Biochemist: The surface this minibinder covers is mostly loops, with parts of the neighbouring helices, on diadenosine tetraphosphate hydrolase from Corynebacterium.

The target sequence is: MSSVFTKIINGELPARFVYRDEKCVAFLSIEPLRYGHTLVVPVQEVDKWTDLDPETWAHLNAIAQEIGGAISTAFDTPRAGYIIAGFDVPHTHIHLFPAEKMEDYDFTKAFAADATDPAAMDEAAARIRQHLGTDEEGYRS

The 87-residue starting binder is: MEYVAVFKPYKGGYVSVYLYDLETGEIEAFIYSMSVEHAKRWAERQARRIDNPRVRRYLEALAEAPEGATAEEFAEYARRAFEEIFR

The two are predicted to dock like this:
Amino acid sequence: MSSVFTKIINGELPARFVYRDEKCVAFLSIEPLRYGHTLVVPVQEVDKWTDLDPETWAHLNAIAQEIGGAISTAFDTPRAGYIIAGFDVPHTHIHLFPAEKMEDYDFTKAFAADATDPAAMDEAAARIRQHLGTDEEGYRS
Amino acid sequence: MEYVAVFKPYKGGYVSVYLYDLETGEIEAFIYSMSVEHAKRWAERQARRIDNPRVRRYLEALAEAPEGATAEEFAEYARRAFEEIFR
Repeated sequence: MSSVFTKIINGELPARFVYRDEKCVAFLSIEPLRYGHTLVVPVQEVDKWTDLDPETWAHLNAIAQEIGGAISTAFDTPRAGYIIAGFDVPHTHIHLFPAEKMEDYDFTKAFAADATDPAAMDEAAARIRQHLGTDEEGYRS
Repeated sequence: MEYVAVFKPYKGGYVSVYLYDLETGEIEAFIYSMSVEHAKRWAERQARRIDNPRVRRYLEALAEAPEGATAEEFAEYARRAFEEIFR
């Protein structure tokens, strides 16, 4: 039984990718805390991050560090936020998002999926890709 | 459990994408929004990678939607393709 994230990784469902390699992908959250909110997801479908093999965990975080830097630069914020929660999709994912203050970490204030501006979502993905040097599918060129 | 993307018109000339659960026949959730052009490009790329023949056939049909289709026209085209393939 595959998660919705595995279906996105396999191309069965669409997403706004910003990064992709053989071990992980990154794509925009559809319920962003702020525009630029990105999920970093291992290809390995493991529910809890504490159960990932150490090599996958290390790679996931190396990529998250790079993407976090791109996010803070692209959106001109002093920080990128980093959260792992994991109660809604049983597939490990790291939340990265532009952050200026503690209120930016409040999931109760996230946009509902149907409240986002799709052109702004496209622009956010394009900005992050530009800083990472990745194409529309998330591959480095 | 098997999900397929279904499409409805959305704001700004975009289409909204929902998960459709083939087993229950229910629309689960809004999961994405994209322009019609992006939906066609996405479908074309994924049709070349998907092994499930019915899902591939559906994606091929989406990629062949009329050029210049509005969100409403694309959504109706996609609905007809879905019913032909998954009914």

Structural biologist: All the structures and binding effects here are computed, not measured, and may be mistaken.

Biochemist: What does Trp42→Tyr do in the binder's first helix?

Structural biologist: It is predicted to leave binding about the same, so the start remains our working design, the one each new candidate is built on and compared with. Tryptophan lies against target Glu12, Leu13 and Pro14. Tyrosine keeps the Pro14 contact and hydrogen-bonds to the Glu12 backbone, perhaps offsetting the lost packing.

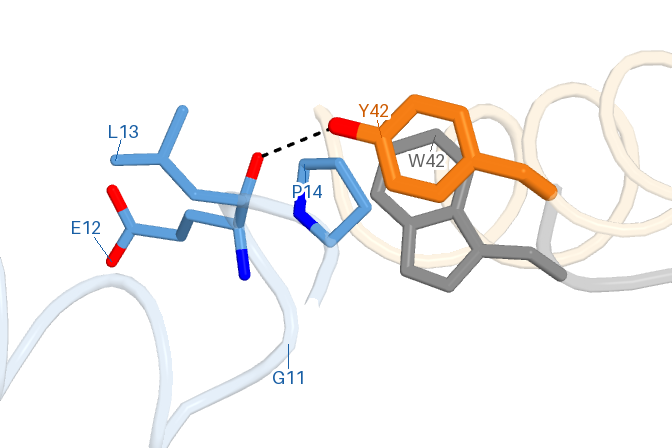
Trp42→Tyr, with the old side chain gray, the new one orange, and target Gly11, Glu12, Leu13 and Pro14 blue. Here and below, any dashes link polar atoms that lie close in one sampled model; the text follows the consensus of the predictions, so the two can differ.

Biochemist: And Tyr14→Leu, on the second strand?

Structural biologist: That replacement is predicted to weaken binding and is dropped. Tyrosine rests on target Pro118 and hydrogen-bonds to Asp122. Leucine's side chain cannot make that bond, a possible cause, though this candidate has no reliable modelled placement.

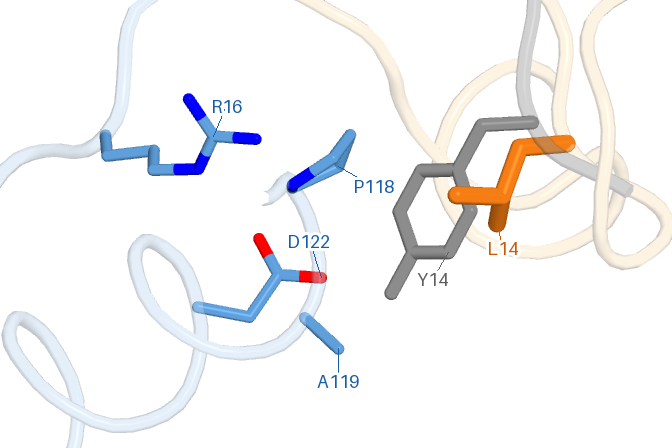
Tyr14→Leu with target Arg16, Pro118, Ala119 and Asp122.

Biochemist: What about Tyr32→Gly, on the third strand?

Structural biologist: It is predicted to strengthen binding greatly, and becomes the working design. Tyrosine covers target Pro14, Ala15 and Arg16, bonding to the backbone there, whereas glycine only grazes target Ile30. Binder Tyr14 gains contact with target Ala119, but the contacts alone hardly explain the result. Perhaps the bulky ring hinders the overall fit.

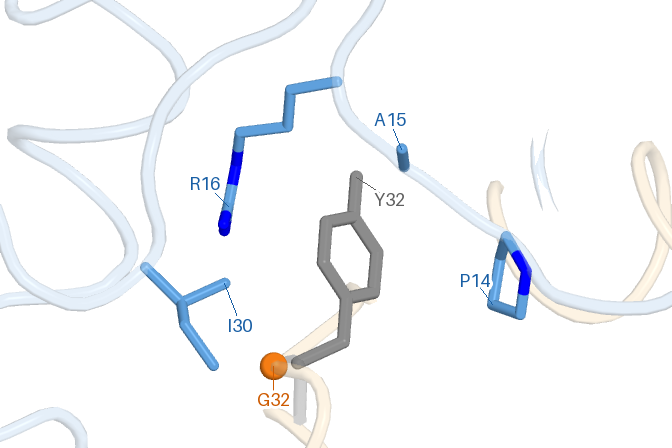
Tyr32→Gly beside target Pro14, Ala15, Arg16 and Ile30.

Biochemist: How does Met34→Tyr fare, along the same strand?

Structural biologist: This candidate is predicted to strengthen binding and is carried forward. Methionine reaches only target Pro14, while tyrosine spans Pro14, Ala15 and Arg16, the patch vacated by binder Tyr32. A ring seems better accommodated from here, even though binder Tyr10 and Lys11 lose hydrogen bonds to the target backbone.

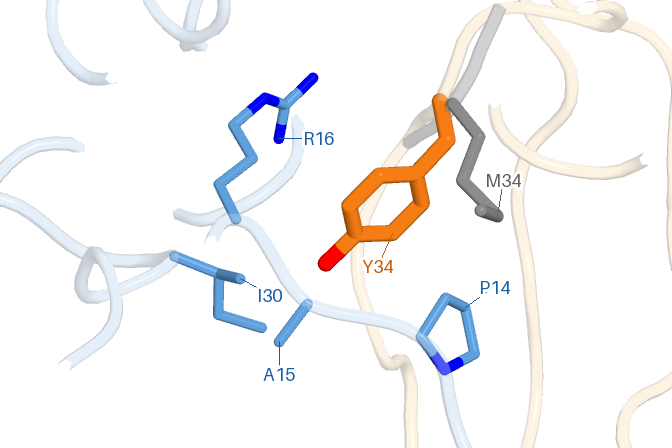
Met34→Tyr beside target Pro14, Ala15, Arg16 and Ile30.

Biochemist: What comes of Gln46→Leu, in the first helix?

Structural biologist: Predicted binding hardly moves, so glutamine stays. The side chain's contact shifts from target Gly11 to Glu12. Binder Tyr34 gains a hydrogen bond to the target's Pro14 backbone while binder Arg45 loses a salt bridge to target Glu136, possibly an even trade.

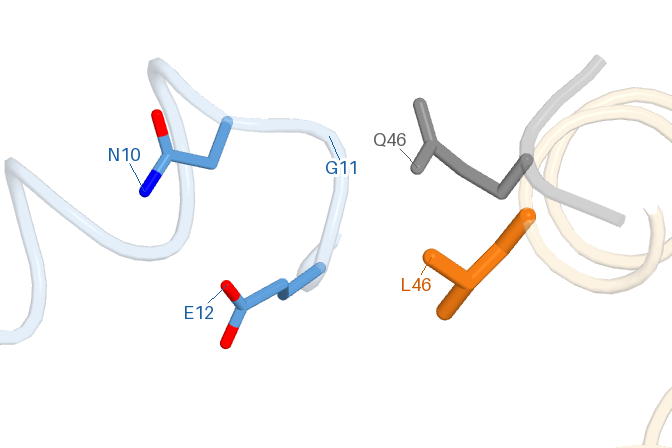
Gln46→Leu near target Asn10, Gly11 and Glu12.

Biochemist: And Ala5→Leu, on the first strand?

Structural biologist: No real change in binding is predicted, and it is set aside. Alanine just brushes target Leu13. Leucine reaches target Pro14, but binder Val17 loses its contact with that proline, so packing seems merely redistributed.

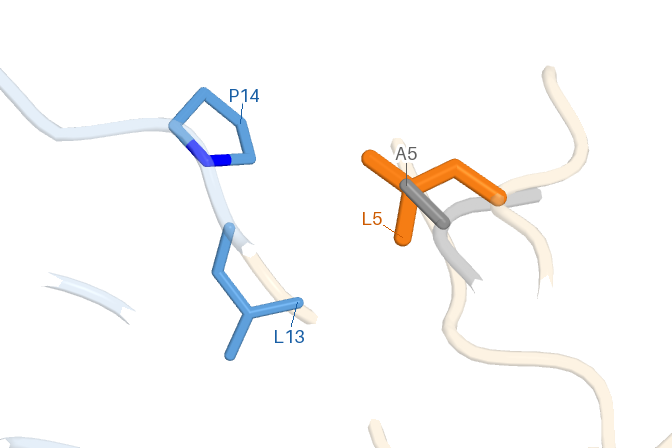
Ala5→Leu with target Leu13 and Pro14.

Biochemist: Suppose Tyr14→Arg comes with His38→Gln in the first helix?

Structural biologist: Together they are predicted to weaken binding sharply, and both are dropped. Arginine still lies on target Pro118 and Ala119, exchanging tyrosine's hydrogen bond to Asp122 for a salt bridge. Glutamine also bonds to Asp122, whereas histidine skims target Ala15, Arg16 and Glu136. These contacts don't explain the loss, and neither replacement can be singled out.

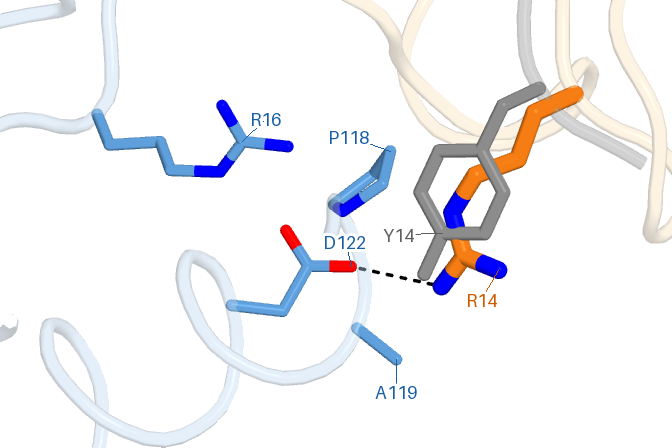
Tyr14→Arg with target Arg16, Pro118, Ala119 and Asp122.

Biochemist: What happens with Trp42→His?

Structural biologist: Histidine is predicted to weaken binding greatly and is not kept. In the working design, tryptophan now hydrogen-bonds to the backbone of target Gly11 and Leu13. Histidine keeps those bonds and the packing on Leu13 and Pro14, but leans on Gly11 instead of Glu12. Its smaller, more polar ring may cover this loop less well.

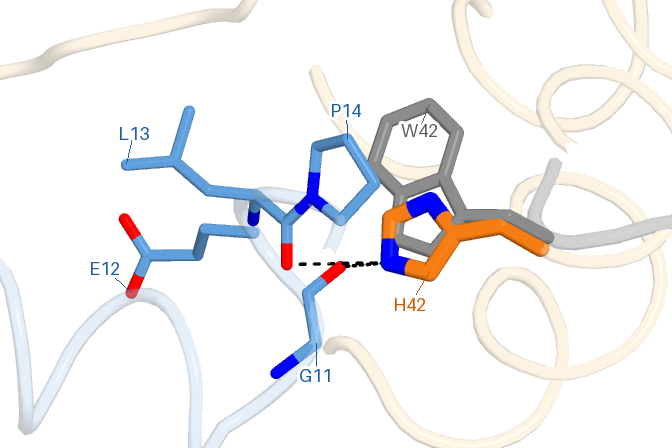
Trp42→His against target Gly11, Glu12, Leu13 and Pro14.

Biochemist: How about Tyr3→Val, on the first strand?

Structural biologist: Binding is predicted to hold steady, and the working design is unchanged. Tyrosine touches target Met1 and Lys7, while the shorter valine reaches only Lys7. The ring's contact with the very start of the target chain therefore seems to contribute little.

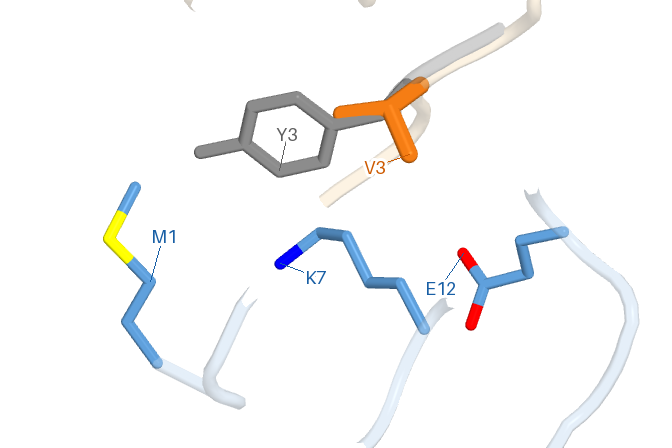
Tyr3→Val near target Met1, Lys7 and Glu12.

Biochemist: And Trp42→Tyr, now on this working design?

Structural biologist: Here it is predicted to weaken binding, so tryptophan stays. Tyrosine retains tryptophan's contacts and adds a bond to the target's Glu12 backbone and packing against Gly11, which leaves the loss unexplained. Since the same replacement is predicted to be neutral in the starting binder, the larger ring's advantage apparently depends on its surroundings.

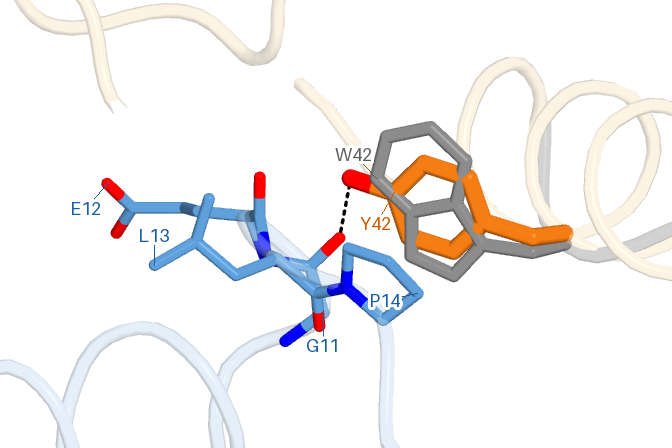
Trp42→Tyr against target Gly11, Glu12, Leu13 and Pro14.

Biochemist: What does Tyr10→His do, on the first strand?

Structural biologist: It makes no appreciable difference to predicted binding, and tyrosine is retained. Either ring sits against target Pro118. Flat aromatic faces often pair well with proline, and at this position the smaller one may be enough.

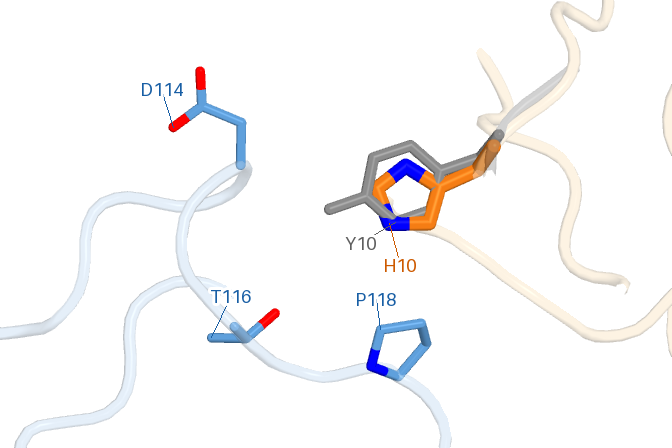
Tyr10→His with target Asp114, Thr116 and Pro118.

Biochemist: How does Tyr14→Leu fare in the present working design?

Structural biologist: It is predicted to weaken binding severely and is discarded. Tyrosine here covers target Pro118 and Ala119 while bonding to Asp122. The leucine candidate again cannot be placed with confidence, so its contacts are unknown. Losses in both backgrounds suggest that this site suits a ring with a polar tip.

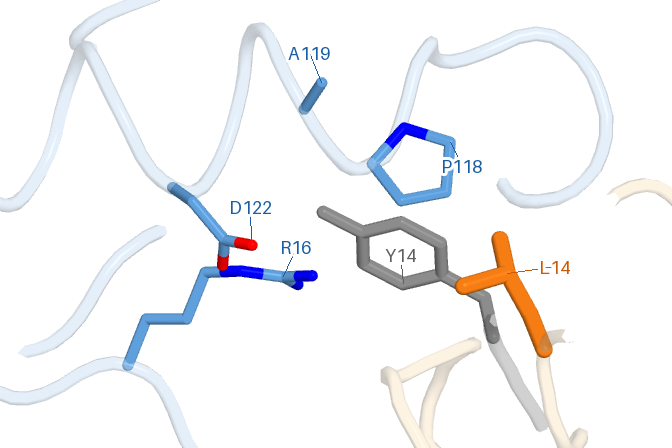
Tyr14→Leu beside target Arg16, Pro118, Ala119 and Asp122.

Biochemist: What about Phe30→Asp on the third strand, with Arg41→Ala in the first helix?

Structural biologist: The pair is predicted to leave binding much as it is, and neither is adopted. Phenylalanine rests on target Ala113, whereas aspartate only brushes that residue and Ile30. Alanine gives up arginine's salt bridge to target Glu136, and binder Arg45 loses its own as well. Those contacts may be dispensable, or offset by binder Tyr10 regaining its bond to the target's Asp114 backbone.

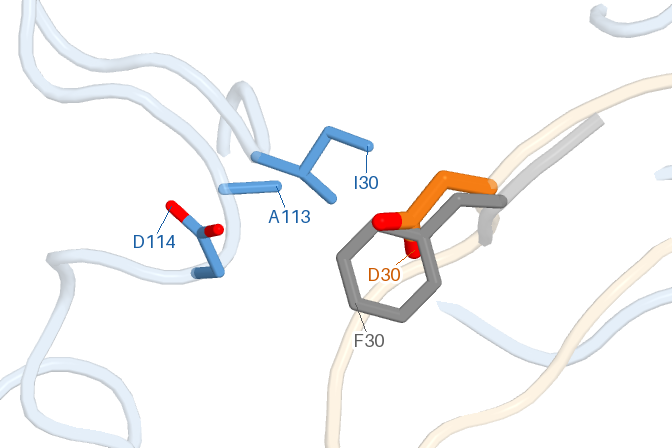
Phe30→Asp near target Ile30, Ala113 and Asp114.

Biochemist: And Tyr34→Asp, on the third strand?

Structural biologist: Aspartate is predicted to weaken binding greatly, so tyrosine remains. The modelled binder shifts to a different position. Instead of covering target Pro14, Ala15 and Arg16, this residue meets target Arg34 and Tyr35, making a salt bridge to the first and a hydrogen bond to the backbone of the second. A short, charged side chain is probably a poor cover for the proline patch, which both methionine and tyrosine can lie against.

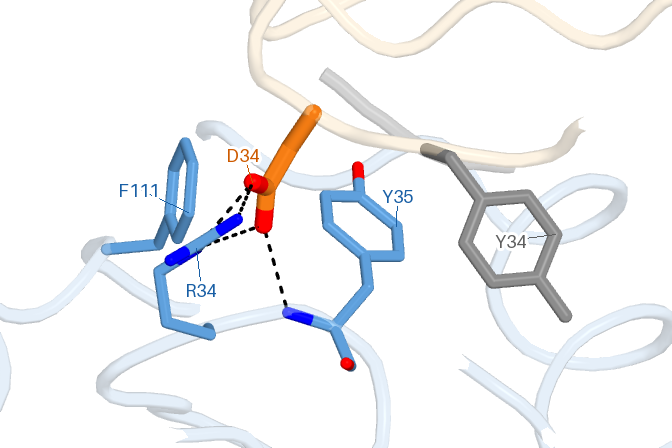
Tyr34→Asp, with the old binder laid onto the new pose, beside target Arg34, Tyr35 and Phe111.

Biochemist: Suppose Ile31→Phe on that strand comes with Arg49→Met in the first helix?

Structural biologist: This combination is predicted to weaken binding markedly and is left behind. Isoleucine contacts target Leu13 and Pro14; phenylalanine keeps Leu13 but trades Pro14 for Val4. Methionine loses arginine's hydrogen bond to the target's Asn10 backbone and finds no lasting contact. Either a poorly fitting ring or the missing bond could be responsible, and this candidate cannot separate them.

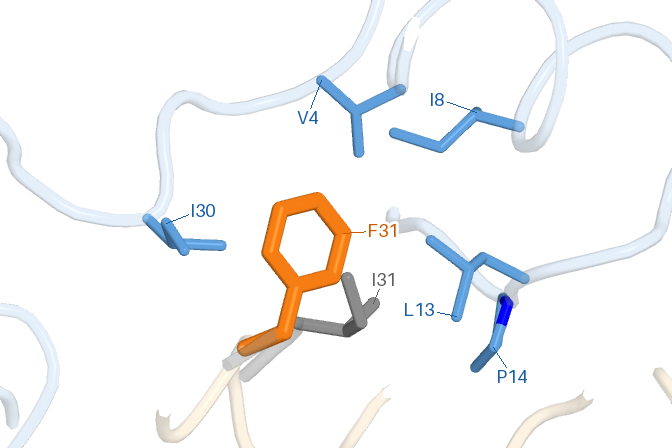
Ile31→Phe among target Val4, Ile8, Leu13, Pro14 and Ile30.

Biochemist: What comes of Leu19→His on the second strand, together with Arg49→Lys?

Structural biologist: They are predicted to weaken binding by a wide margin, and the working design stands. Leucine lies against target Lys7 and Leu13, and arginine bonds to the target's Asn10 backbone. Histidine may be too polar for that spot, or lysine may not reproduce the bond. With two replacements and no dependable placement, both ideas remain guesses.

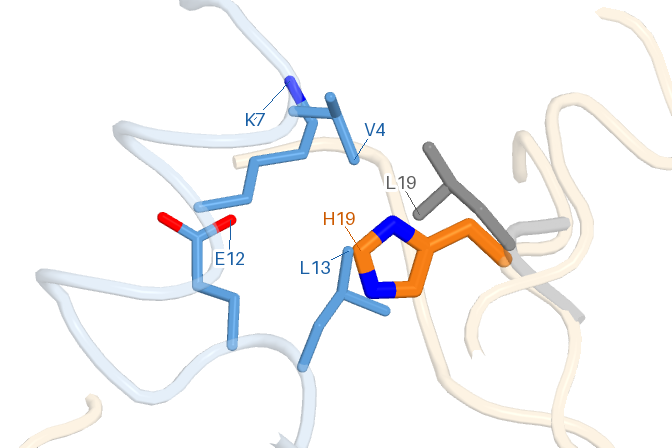
Leu19→His, with the variant laid onto the earlier design's pose, near target Val4, Lys7, Glu12 and Leu13.

Biochemist: And Ala39→Ile with Gln46→Leu, both in the first helix?

Structural biologist: Together they are predicted to strengthen binding, and both enter the working design. Alanine has no consistent target contact, while isoleucine reaches target Pro14. Leucine again shifts its position's contact from target Gly11 to Glu12, and binder Tyr10 and Tyr34 gain bonds to the backbone of target Asp114 and Pro14, respectively. Because Gln46→Leu alone is predicted to be neutral in this background, the extra packing from isoleucine is the likelier cause, though it may depend on the leucine.

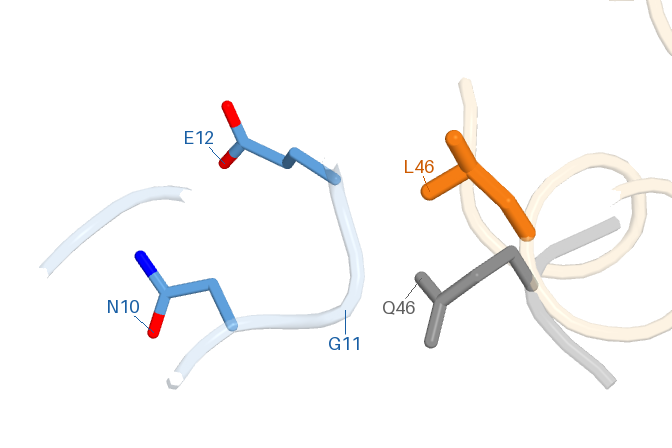
Gln46→Leu beside target Asn10, Gly11 and Glu12.

Biochemist: Which design comes out best overall?

Structural biologist: That one, carrying Tyr32→Gly, Met34→Tyr, Ala39→Ile and Gln46→Leu. It is predicted to bind far more strongly than the start, and its interface is modelled with confidence.

Its sequence is: MEYVAVFKPYKGGYVSVYLYDLETGEIEAFIGSYSVEHIKRWAERLARRIDNPRVRRYLEALAEAPEGATAEEFAEYARRAFEEIFR

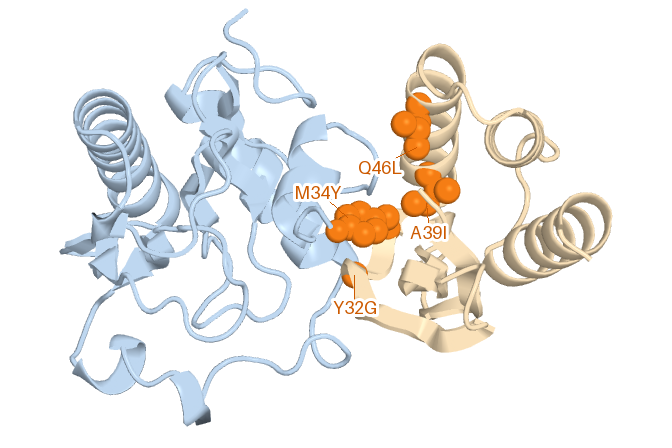
The whole final complex, with the target pale blue, the binder pale orange, and side chains that differ from the start as orange spheres.

Biochemist: So what does this target want from a binder?

Structural biologist: The predictions favor nonpolar and aromatic cover for the target loop around Leu13 and Pro14, with hydrogen bonds to its backbone. On the binder, that means tryptophan at 42 and tyrosine at 34, supported by Val17, Ile31 and Ile39, with Leu46 alongside. At a second patch, they favor binder Tyr14 lying on target Pro118 and Ala119 and bonding to Asp122. Binder position 32 does better with glycine than tyrosine, while positions 3, 5, 10, 30 and 41 tolerate the replacements examined.

They argue against aspartate at binder position 34, leucine at 14 and, with Gly32 and Tyr34 in place, smaller rings at 42. They also favor keeping binder Leu19, Ile31, His38 and Arg49, though less certainly, because each of those is replaced only as part of a pair.